# Designing a minibinder against a Gemmatimonadota thioredoxin domain-containing protein

How can a small helical protein cover a surface that is both greasy and polar? This site on a thioredoxin domain-containing protein from Gemmatimonadota, built from loops and short stretches of helix, mixes tryptophan and isoleucine side chains with charged groups and backbone that needs hydrogen-bond partners. A binder must displace water from the first kind of surface while satisfying the second.

Target sequence: MKLPRIGSEAFQRGLVRTGTAVWLVAGIALLAATVRTQWPIPSAAASTAKTSPPARSKAEAARPVYEPSGSIESGDEIVLVFIGASFCNAHNVPGFPDVVESAKLRVREHAQARGMRFRAVGVALDWRAADGLAFLARFGEFDEVASGGNWISDGATKYIWRDIPGEANVPQLLVLRRNVHKGEAIRVGEDQVVKRILGTGDVEKWVAAGATL

Starting 93-residue binder: GKLTKEEGREKANKIMYTLKELIREFDQSAQDEEAAKKAFKEFDEKVPDAEEELKKTFRKAILALKEGDEDKFNELVFELMEQVKEISQKGSQ

Co-folded model of the target and the binder:
């Protein structure tokens, strides 16, 4: 059976779409103009009369020392990586965000049962970082995110192409196990792939079966 | 000929970094014919040993971005990364 093909006619003649002459010009101008004109200038906040020069030495002495919100501890982690993109219609299946949330819950439970920490990572392959962040927001909270750069992004390089090689498809869930050792320096062992689940249907089936590791 | 595993990995990394840089620069430019020609020239200069098919795919990706064809751009970036992956594996071509 043939796989569903994307662009089997290669760059289909659809480059020349109805209304292309007008829409293409408007579209290109919007891309260039959005960089130029998207900033609301908060002039009201900037124009308040409280612009006394800062007392540099006193302000510096009063600054709180940065303290990281979390601590790094030795031990094993289970990492659930969600990889997707707003341009893929497979993510638009009704209820799919709830399935991903359920995956986080169940994998966290599996990690806890093993005495391991759990971490959720969101990776969006949208070209623009803001679009990817908006997309990931549909899928609940993540401990870490990577967004922007499309298939050539740092996230895709890490989780698909080079560092943790696997089949390039979205959506996917990737379950990793790693060891963190906190000694003189923090060392993270190599990521071990526990599972890689490709496509909306297989993710749904896996979660319905209890997201087993 | 054939590249060593290490040479293939280094070539793939160089191509990948160059693609990232030049596509981003084009996206942030006026995206006109002059900017596209500049991107094509810079790629040829920075990676003269890139495979002809990869160079063609890169040019198509820039043109798709210039035309605002997001679907085609996404497909072409995917194809670029498949070609980069092939270069990195065991020094394959």
């Amino acid at each position: 059976m043939k796989l569903p093909r994307i662009g089997s006619e290669a760059f289909q003649r659809g480059l020349v779409r109805t209304g292309t002459a007008v829409w293409l010009v408007a579209g290109i101008a919007l891309l260039a103009a959005t960089v130029r004109t998207q900033w609301p200038i908060p002039s009201a906040a900037a124009s308040t009369a409280k612009t006394s020069p800062p007392a540099r030495s006193k302000a510096e002495a009063a600054r709180p020392v940065y303290e990281p919100s979390g601590s790094i501890e030795s031990g094993d982690e289970i990492v659930l990586v969600f990889i997707g993109a707003s341009f893929c219609n497979a993510h638009n299946v009704p209820g799919f965000p709830d399935v991903v949330e359920s995956a986080k819950l169940r994998v966290r439970e599996h990690a806890q049962a093993r005495g391991m920490r759990f971490r959720a990572v969101g990776v969006a392959l949208d070209w623009r970082a803001a679009d990817g962040l908006a997309f990931l927001a549909r899928f609940g909270e993540f401990d870490e995110v990577a967004s922007g750069g499309n298939w050539i992004s740092d996230g895709a390089t890490k989780y698909i192409w080079r560092d943790i090689p696997g089949e390039a498809n979205v959506p996917q869930l990737l379950v990793l196990r790693r060891n963190v050792h906190k000694g003189e320096a923090i060392r993270v062992g190599e990521d071990q792939v526990v599972k890689r689940i490709l496509g909306t249907g297989d993710v749904e089936k896996w979660v319905a079966a209890g997201a087993t590791l | 000929g054939k590249l060593t595993k290490e040479e293939g990995r280094e070539k793939a990394n160089k191509i990948m970094y160059t693609l990232k840089e030049l596509i981003r620069e084009f996206d942030q430019s006026a995206q006109d014919e002059e900017a596209a020609k500049k991107a094509f020239k810079e790629f040829d200069e920075k990676v003269p040993d890139a495979e002809e098919e990869l160079k063609k795919t890169f040019r198509k990706a820039i043109l798709a971005l210039k035309e605002g064809d997001e679907d085609k751009f996404n497909e072409l970036v995917f194809e670029l990364m498949e070609q980069v992956k092939e270069i990195s594996q065991k020094g394959s071509q």

All structures here are modeled, so read every binding effect as a prediction rather than a measurement.

Binder helix 1 runs past target Trp127, Ile152, Asp154 and Arg162, while helix 4 covers target Asn150, Trp151, Ile152 and Trp161. Each mutant is made from, and compared with, the best design so far, called the template. Residues numbered above 93 belong to the target; lower numbers are the binder's unless marked otherwise.

## Mutant 1

As far as binding the target goes, p.Lys85Arg is predicted to be beneficial. Lys85, on helix 4, lies against Trp161. Arginine keeps that contact and, with a shift in pose, adds a hydrogen bond to the Gly166 backbone. Its flat guanidinium group plausibly suits a spot offering both an aromatic face and a backbone acceptor. This mutant becomes the template.

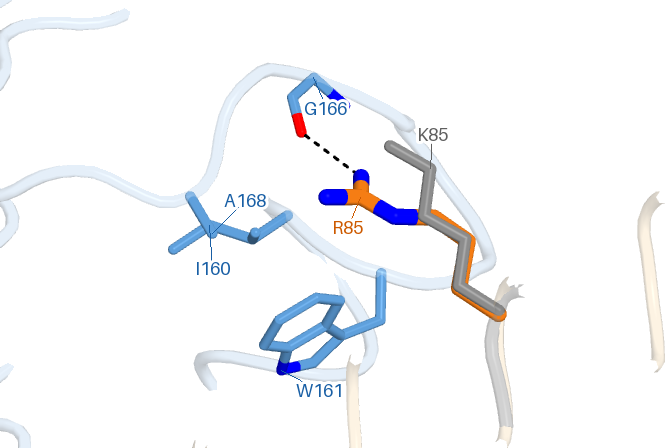
The p.Lys85Arg substitution near target Ile160, Trp161 and Gly166, with the old side chain gray, the new one orange and target residues blue. In every panel, a dashed line is a polar contact in that particular model; the text follows the consensus of the predictions, so the two can differ.

## Mutant 2

Consider p.Lys20Asn+p.Phe73Glu+p.Val77Leu. Relative to the template, predicted affinity is greatly lowered. On helix 1, Asn20 keeps the lysine's hydrogen bond to the Ile152 backbone but loses its packing there, its Asp154 salt bridge and its Thr157 hydrogen bond. On helix 4, position 73 trades Trp127 for a salt bridge with target Arg13, and Leu77 reaches Trp127 but leaves Trp151 and Ile152. The new ion pair apparently cannot repay these losses.

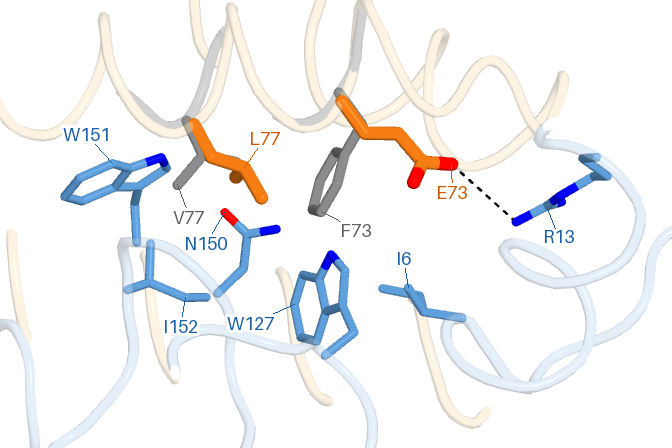
Substitutions p.Phe73Glu+p.Val77Leu with target Arg13, Trp127, Asn150 and Ile152.

## Mutant 3

The expected effect of p.Val77Thr+p.Met81Ile+p.Arg85Tyr on affinity is strongly detrimental. Thr77 hydrogen-bonds to Asn150 but gives up Trp151 and Ile152, while Ile81 keeps the methionine's partners. Tyr85 only grazes Trp161 and lacks the Gly166 bond. Helix 1 loses contacts too, so the blame cannot be assigned to one position.

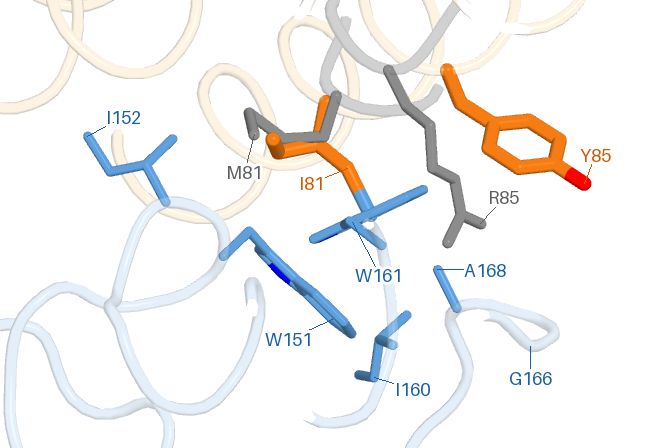
Substitutions p.Met81Ile+p.Arg85Tyr with target Trp151, Ile152, Trp161 and Gly166.

## Mutant 4

For p.Met81Ile+p.Glu82Val+p.Arg85Phe, the model expects binding to fall sharply. The binder adopts a different pose: Ile81 loses Trp151, positions 82 and 85 both leave Trp161, and Phe85 settles on target Ile28. Making this stretch of helix 4 greasier may favor competing surfaces, since hydrophobic contacts are less directional than hydrogen bonds.

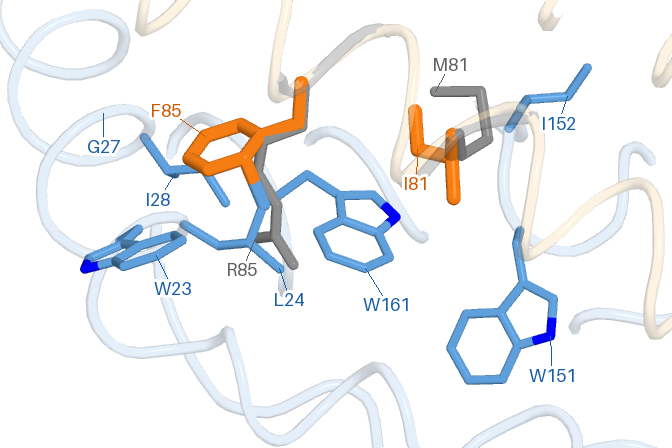
Substitutions p.Met81Ile+p.Arg85Phe with target Ile28, Trp151, Ile152 and Trp161.

## Mutant 5

In our computational screen, p.Leu19Ile+p.Arg24Phe+p.Phe78Gly is predicted to weaken binding greatly. On helix 1, Phe24 gains packing on Trp127, but position 19 nearly loses Ile152. On helix 4, glycine removes the ring that lay against Trp151, Trp161 and Ala168, probably leaving a gap and a less stable helix.

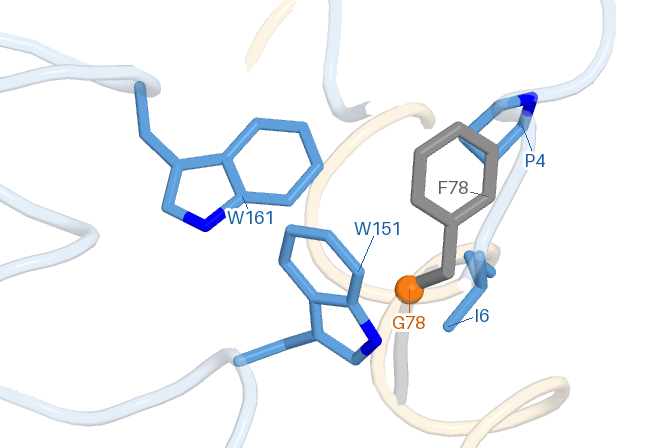
The p.Phe78Gly substitution with target Trp151 and Trp161.

## Mutant 6

Predicted binding strength for p.Asn13Glu+p.Met16Ala+p.Lys20Ile seems far lower than for the template. Glu13 turns a hydrogen bond with Arg162 into a salt bridge. However, Ala16 no longer reaches Thr157 or Arg162, and Ile20 retains only packing on Ile152. Losing the lysine's polar network is a likely cost to helix 1.

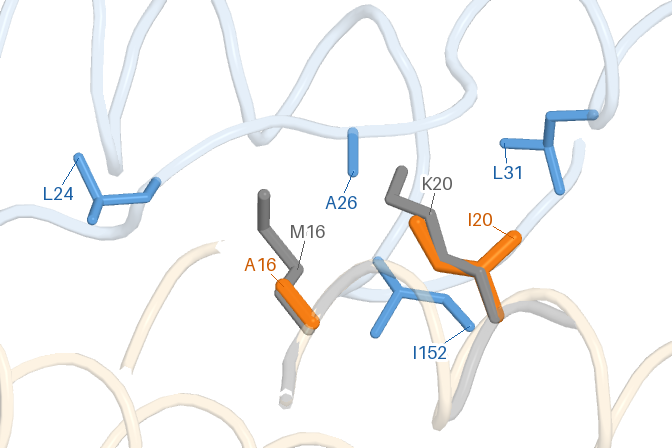
Substitutions p.Met16Ala+p.Lys20Ile with target Leu24, Leu31 and Ile152.

## Mutant 7

For target binding, p.Asp27His is predicted to be highly detrimental. Asp27, on helix 1, hydrogen-bonds to Trp127 and pairs with Arg128. Histidine keeps only the packing on Trp127, and the shifted pose also costs contacts at Leu19, Asn74 and Met81. This single substitution suggests that a small carboxylate helps seat the binder.

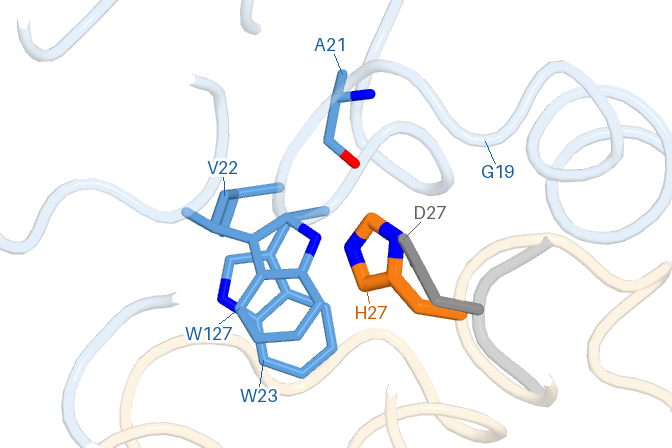
The p.Asp27His substitution with target Trp23 and Trp127.

## Mutant 8

Consider p.Tyr17His+p.Phe78Tyr+p.Met81Asp. Predicted affinity drops far below the template's. No reliable pose emerges, so the new contacts are unknown. Previously, Tyr17 hydrogen-bonded to Arg162, and Phe78 and Met81 both covered Trp151 and Trp161. Burying an aspartate there would be costly, though that substitution is not tested alone.

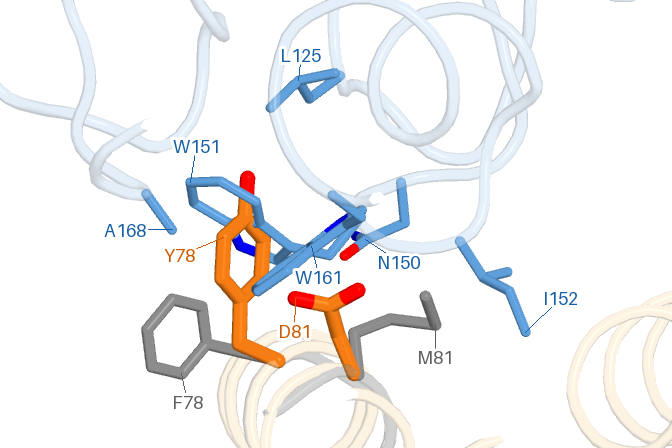
Substitutions p.Phe78Tyr+p.Met81Asp, laid onto the template's pose, with target Trp151, Ile152 and Trp161.

## Mutant 9

The computed effect of p.Ile23Glu on affinity is severely detrimental. Ile23, on helix 1, rests on Trp127. Glutamate merely brushes Trp127 and Gly149, and the binder docks differently. The likely lesson is that this part of the indole needs a nonpolar partner.

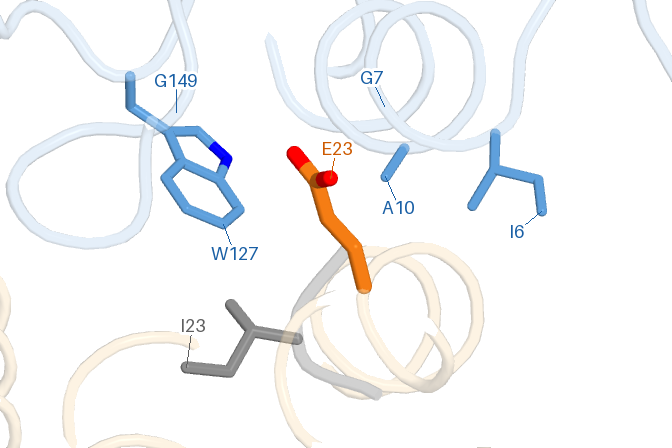
The p.Ile23Glu substitution with target Trp127 and Gly149.

## Mutant 10

For p.Lys20Glu+p.Ile23Ala+p.Met81Val, the model expects binding to fall steeply. The binder cannot be placed with confidence. In the template's pose, Glu20 would face the like-charged Asp154, while the smaller Ala23 and Val81 would offer less cover to Trp127 and to the Trp151, Ile152 and Trp161 patch.

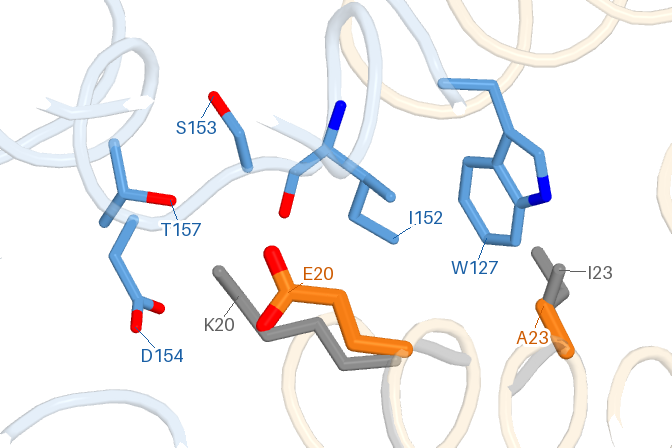
Substitutions p.Lys20Glu+p.Ile23Ala, laid onto the template's pose, with target Trp127, Ile152 and Asp154.

## Mutant 11

Our screen predicts that p.Asn13Pro greatly weakens binding. The hydrogen bond from position 13 to Arg162 disappears, as do those from Tyr17 to Arg162 and from Lys20 to the Ile152 backbone. Proline lacks a backbone NH and may distort helix 1, which would explain losses two turns away.

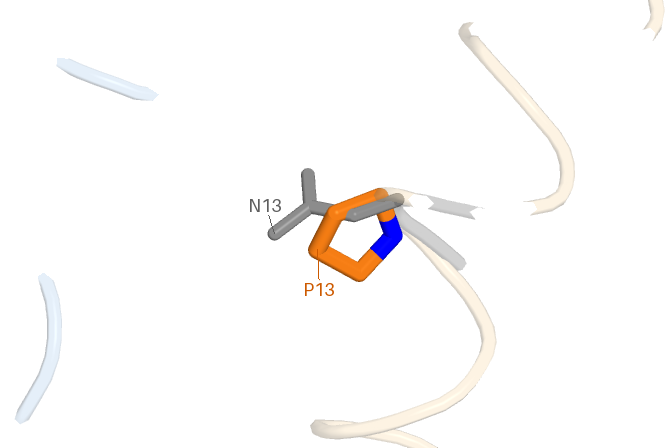
The p.Asn13Pro substitution, with no target residue close enough to draw.

## Mutant 12

Modeled binding for p.Tyr17Trp+p.Arg24Gln+p.Asp27Asn seems much weaker than for the template. Trp17 loses the hydrogen bond to Arg162, and position 24 has no stable partner before or after. Asn27 still lies on Trp127 but makes neither of the aspartate's polar interactions, hinting that shape alone is insufficient.

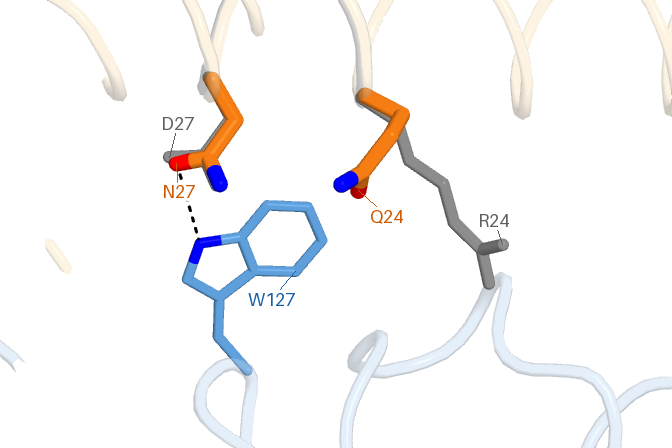
Substitutions p.Arg24Gln+p.Asp27Asn with target Trp127.

## Mutant 13

As far as binding goes, p.Leu65His+p.Val77Thr+p.Phe78His is predicted to be highly beneficial. On helix 3, His65 reaches Trp127, where leucine made no lasting contact. Thr77 hydrogen-bonds to Asn150 and keeps Ile152, though not Trp151. His78 preserves the phenylalanine's packing and adds a hydrogen bond to the Ala168 backbone.

In the shifted pose, Arg24 pairs with Asp154, Ile23 gains Ile152 and Arg85 bonds to the Ile160 backbone, while Leu19 leaves Ile152 and Met81 leaves Trp151. Adding polar atoms while largely preserving shape plausibly suits this mixed surface, but no substitution earns the credit alone: Thr77 also appears in mutant 3. All three are carried into the new template.

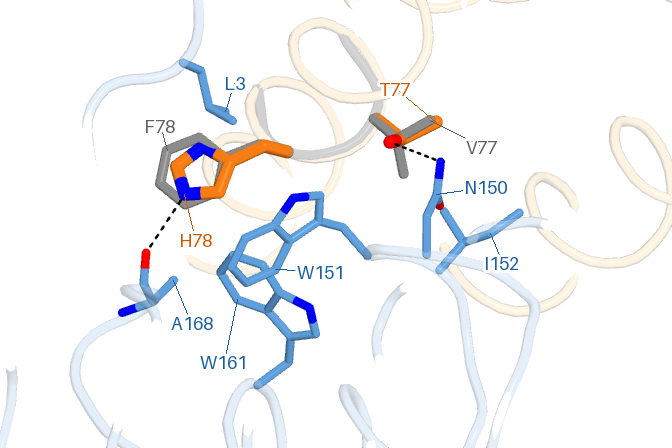
Substitutions p.Val77Thr+p.Phe78His with target Asn150, Trp151, Trp161 and Ala168.

## Mutant 14

Consider p.Tyr17Asp+p.His65Ile+p.Thr77Gln. Against the new template, predicted affinity is greatly lowered. Asp17 scarcely reaches Arg162 despite its complementary charge, and Ile65 loses Trp127. Gln77 spreads over Trp127 and Trp151 as well but drops the Asn150 hydrogen bond, and Lys20 loses its bonds to the target backbone. Broader contact seems a poor exchange for well-placed hydrogen bonds.

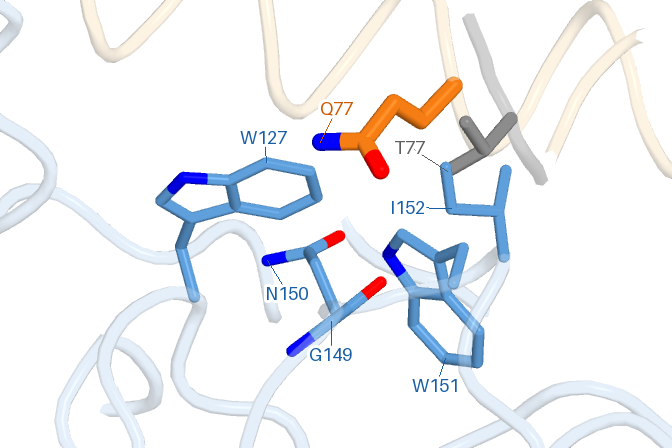
The p.Thr77Gln substitution with target Trp127, Asn150, Trp151 and Ile152.

## Mutant 15

The expected effect of p.Glu67Pro+p.Glu79Asp+p.Met81His on affinity is strongly detrimental. Neither glutamate contributed much contact, but proline may disturb helix 3. His81 leaves Ile152, keeps Trp161, and gains Trp151, Ile160, Ala168 and a bond to the Trp151 backbone. Meanwhile Met16 changes partners and Lys20 loses its Ile152 hydrogen bond, so a local gain may come at the expense of helix 1.

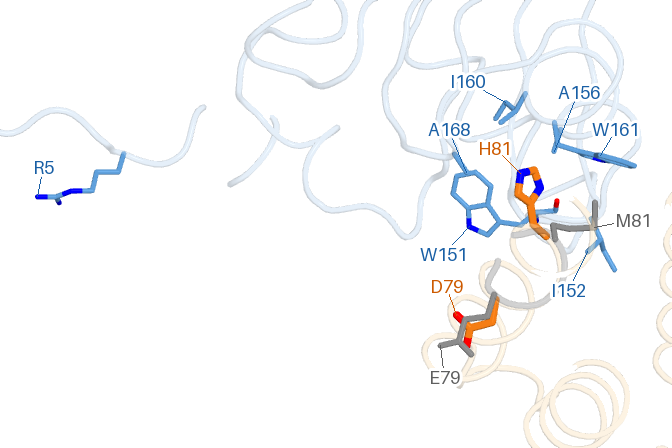
Substitutions p.Glu79Asp+p.Met81His with target Trp151, Ile152, Ile160 and Trp161.

## Mutant 16

For p.Asp27His on the current template, the model expects binding to fall. The penalty is clear, though milder than in mutant 7. Here Asp27 has no Arg128 salt bridge to lose, and histidine keeps both the packing and the hydrogen bond with Trp127. The pose shifts, but these contacts do not explain the decline.

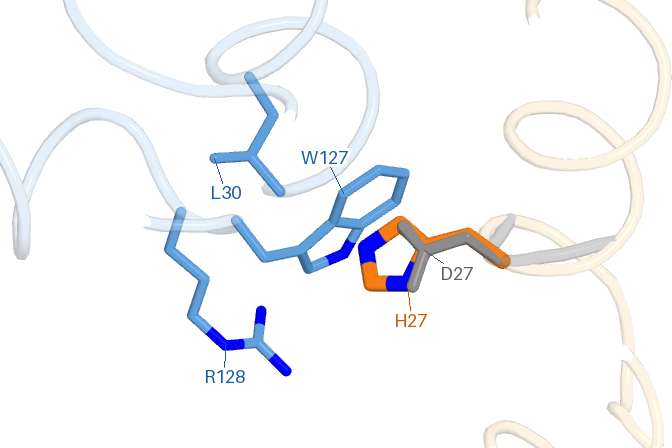
The p.Asp27His substitution with target Trp127 and Arg128.

## Mutant 17

In our screen, p.Arg24Met+p.Phe73Ala+p.His78Asn is predicted to weaken binding greatly. Met24 forfeits the Asp154 salt bridge, and Ala73 loses Trp127, as does Asp27. Asn78 moves to target Phe87, abandoning Trp151, Trp161 and Ala168. An amide can hydrogen-bond, but probably cannot replace a ring's packing.

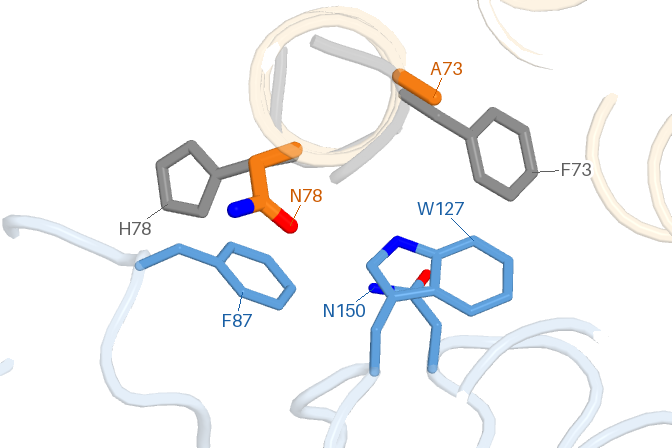
Substitutions p.Phe73Ala+p.His78Asn with target Phe87, Trp127 and Asn150.

## What the target wants

The best design is mutant 13, which carries p.Leu65His+p.Val77Thr+p.Phe78His+p.Lys85Arg relative to the start. It is predicted to bind far better than the starting binder, and its interface is modeled with confidence.

Final sequence: GKLTKEEGREKANKIMYTLKELIREFDQSAQDEEAAKKAFKEFDEKVPDAEEELKKTFRKAILAHKEGDEDKFNELTHELMEQVREISQKGSQ

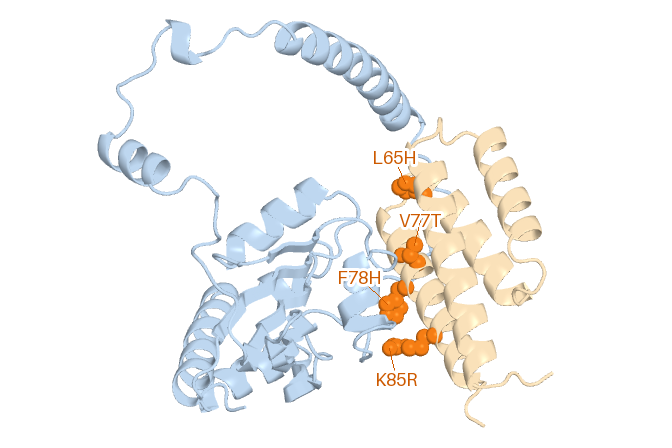
The final complex, with the target pale blue, the binder pale orange and the side chains that differ from the start as orange spheres.

The predictions favor covering the target's tryptophans while supplying hydrogen bonds beside them. Around Trp127, they favor nonpolar Ile23, rings at 65 and 73, and aspartate at 27. Along helix 4, they favor Asn74 and Thr77 at Asn150, a hydrogen-bonding ring at 78, flexible Met81 over Ile152 and Trp161, and Arg85 reaching across Trp161 to the backbone. On helix 1, Lys20 and Arg24 complement Asp154, while Asn13, Met16 and Tyr17 engage Arg162.

The models argue against acids at 20, 23 or 81, prolines within helices, shrinking the residues that cover the tryptophans, and trading Arg85 for an aromatic residue. Positions 13, 23, 27 and 85 are tested singly; the other preferences are inferred from combined substitutions or modeled contacts and are less certain.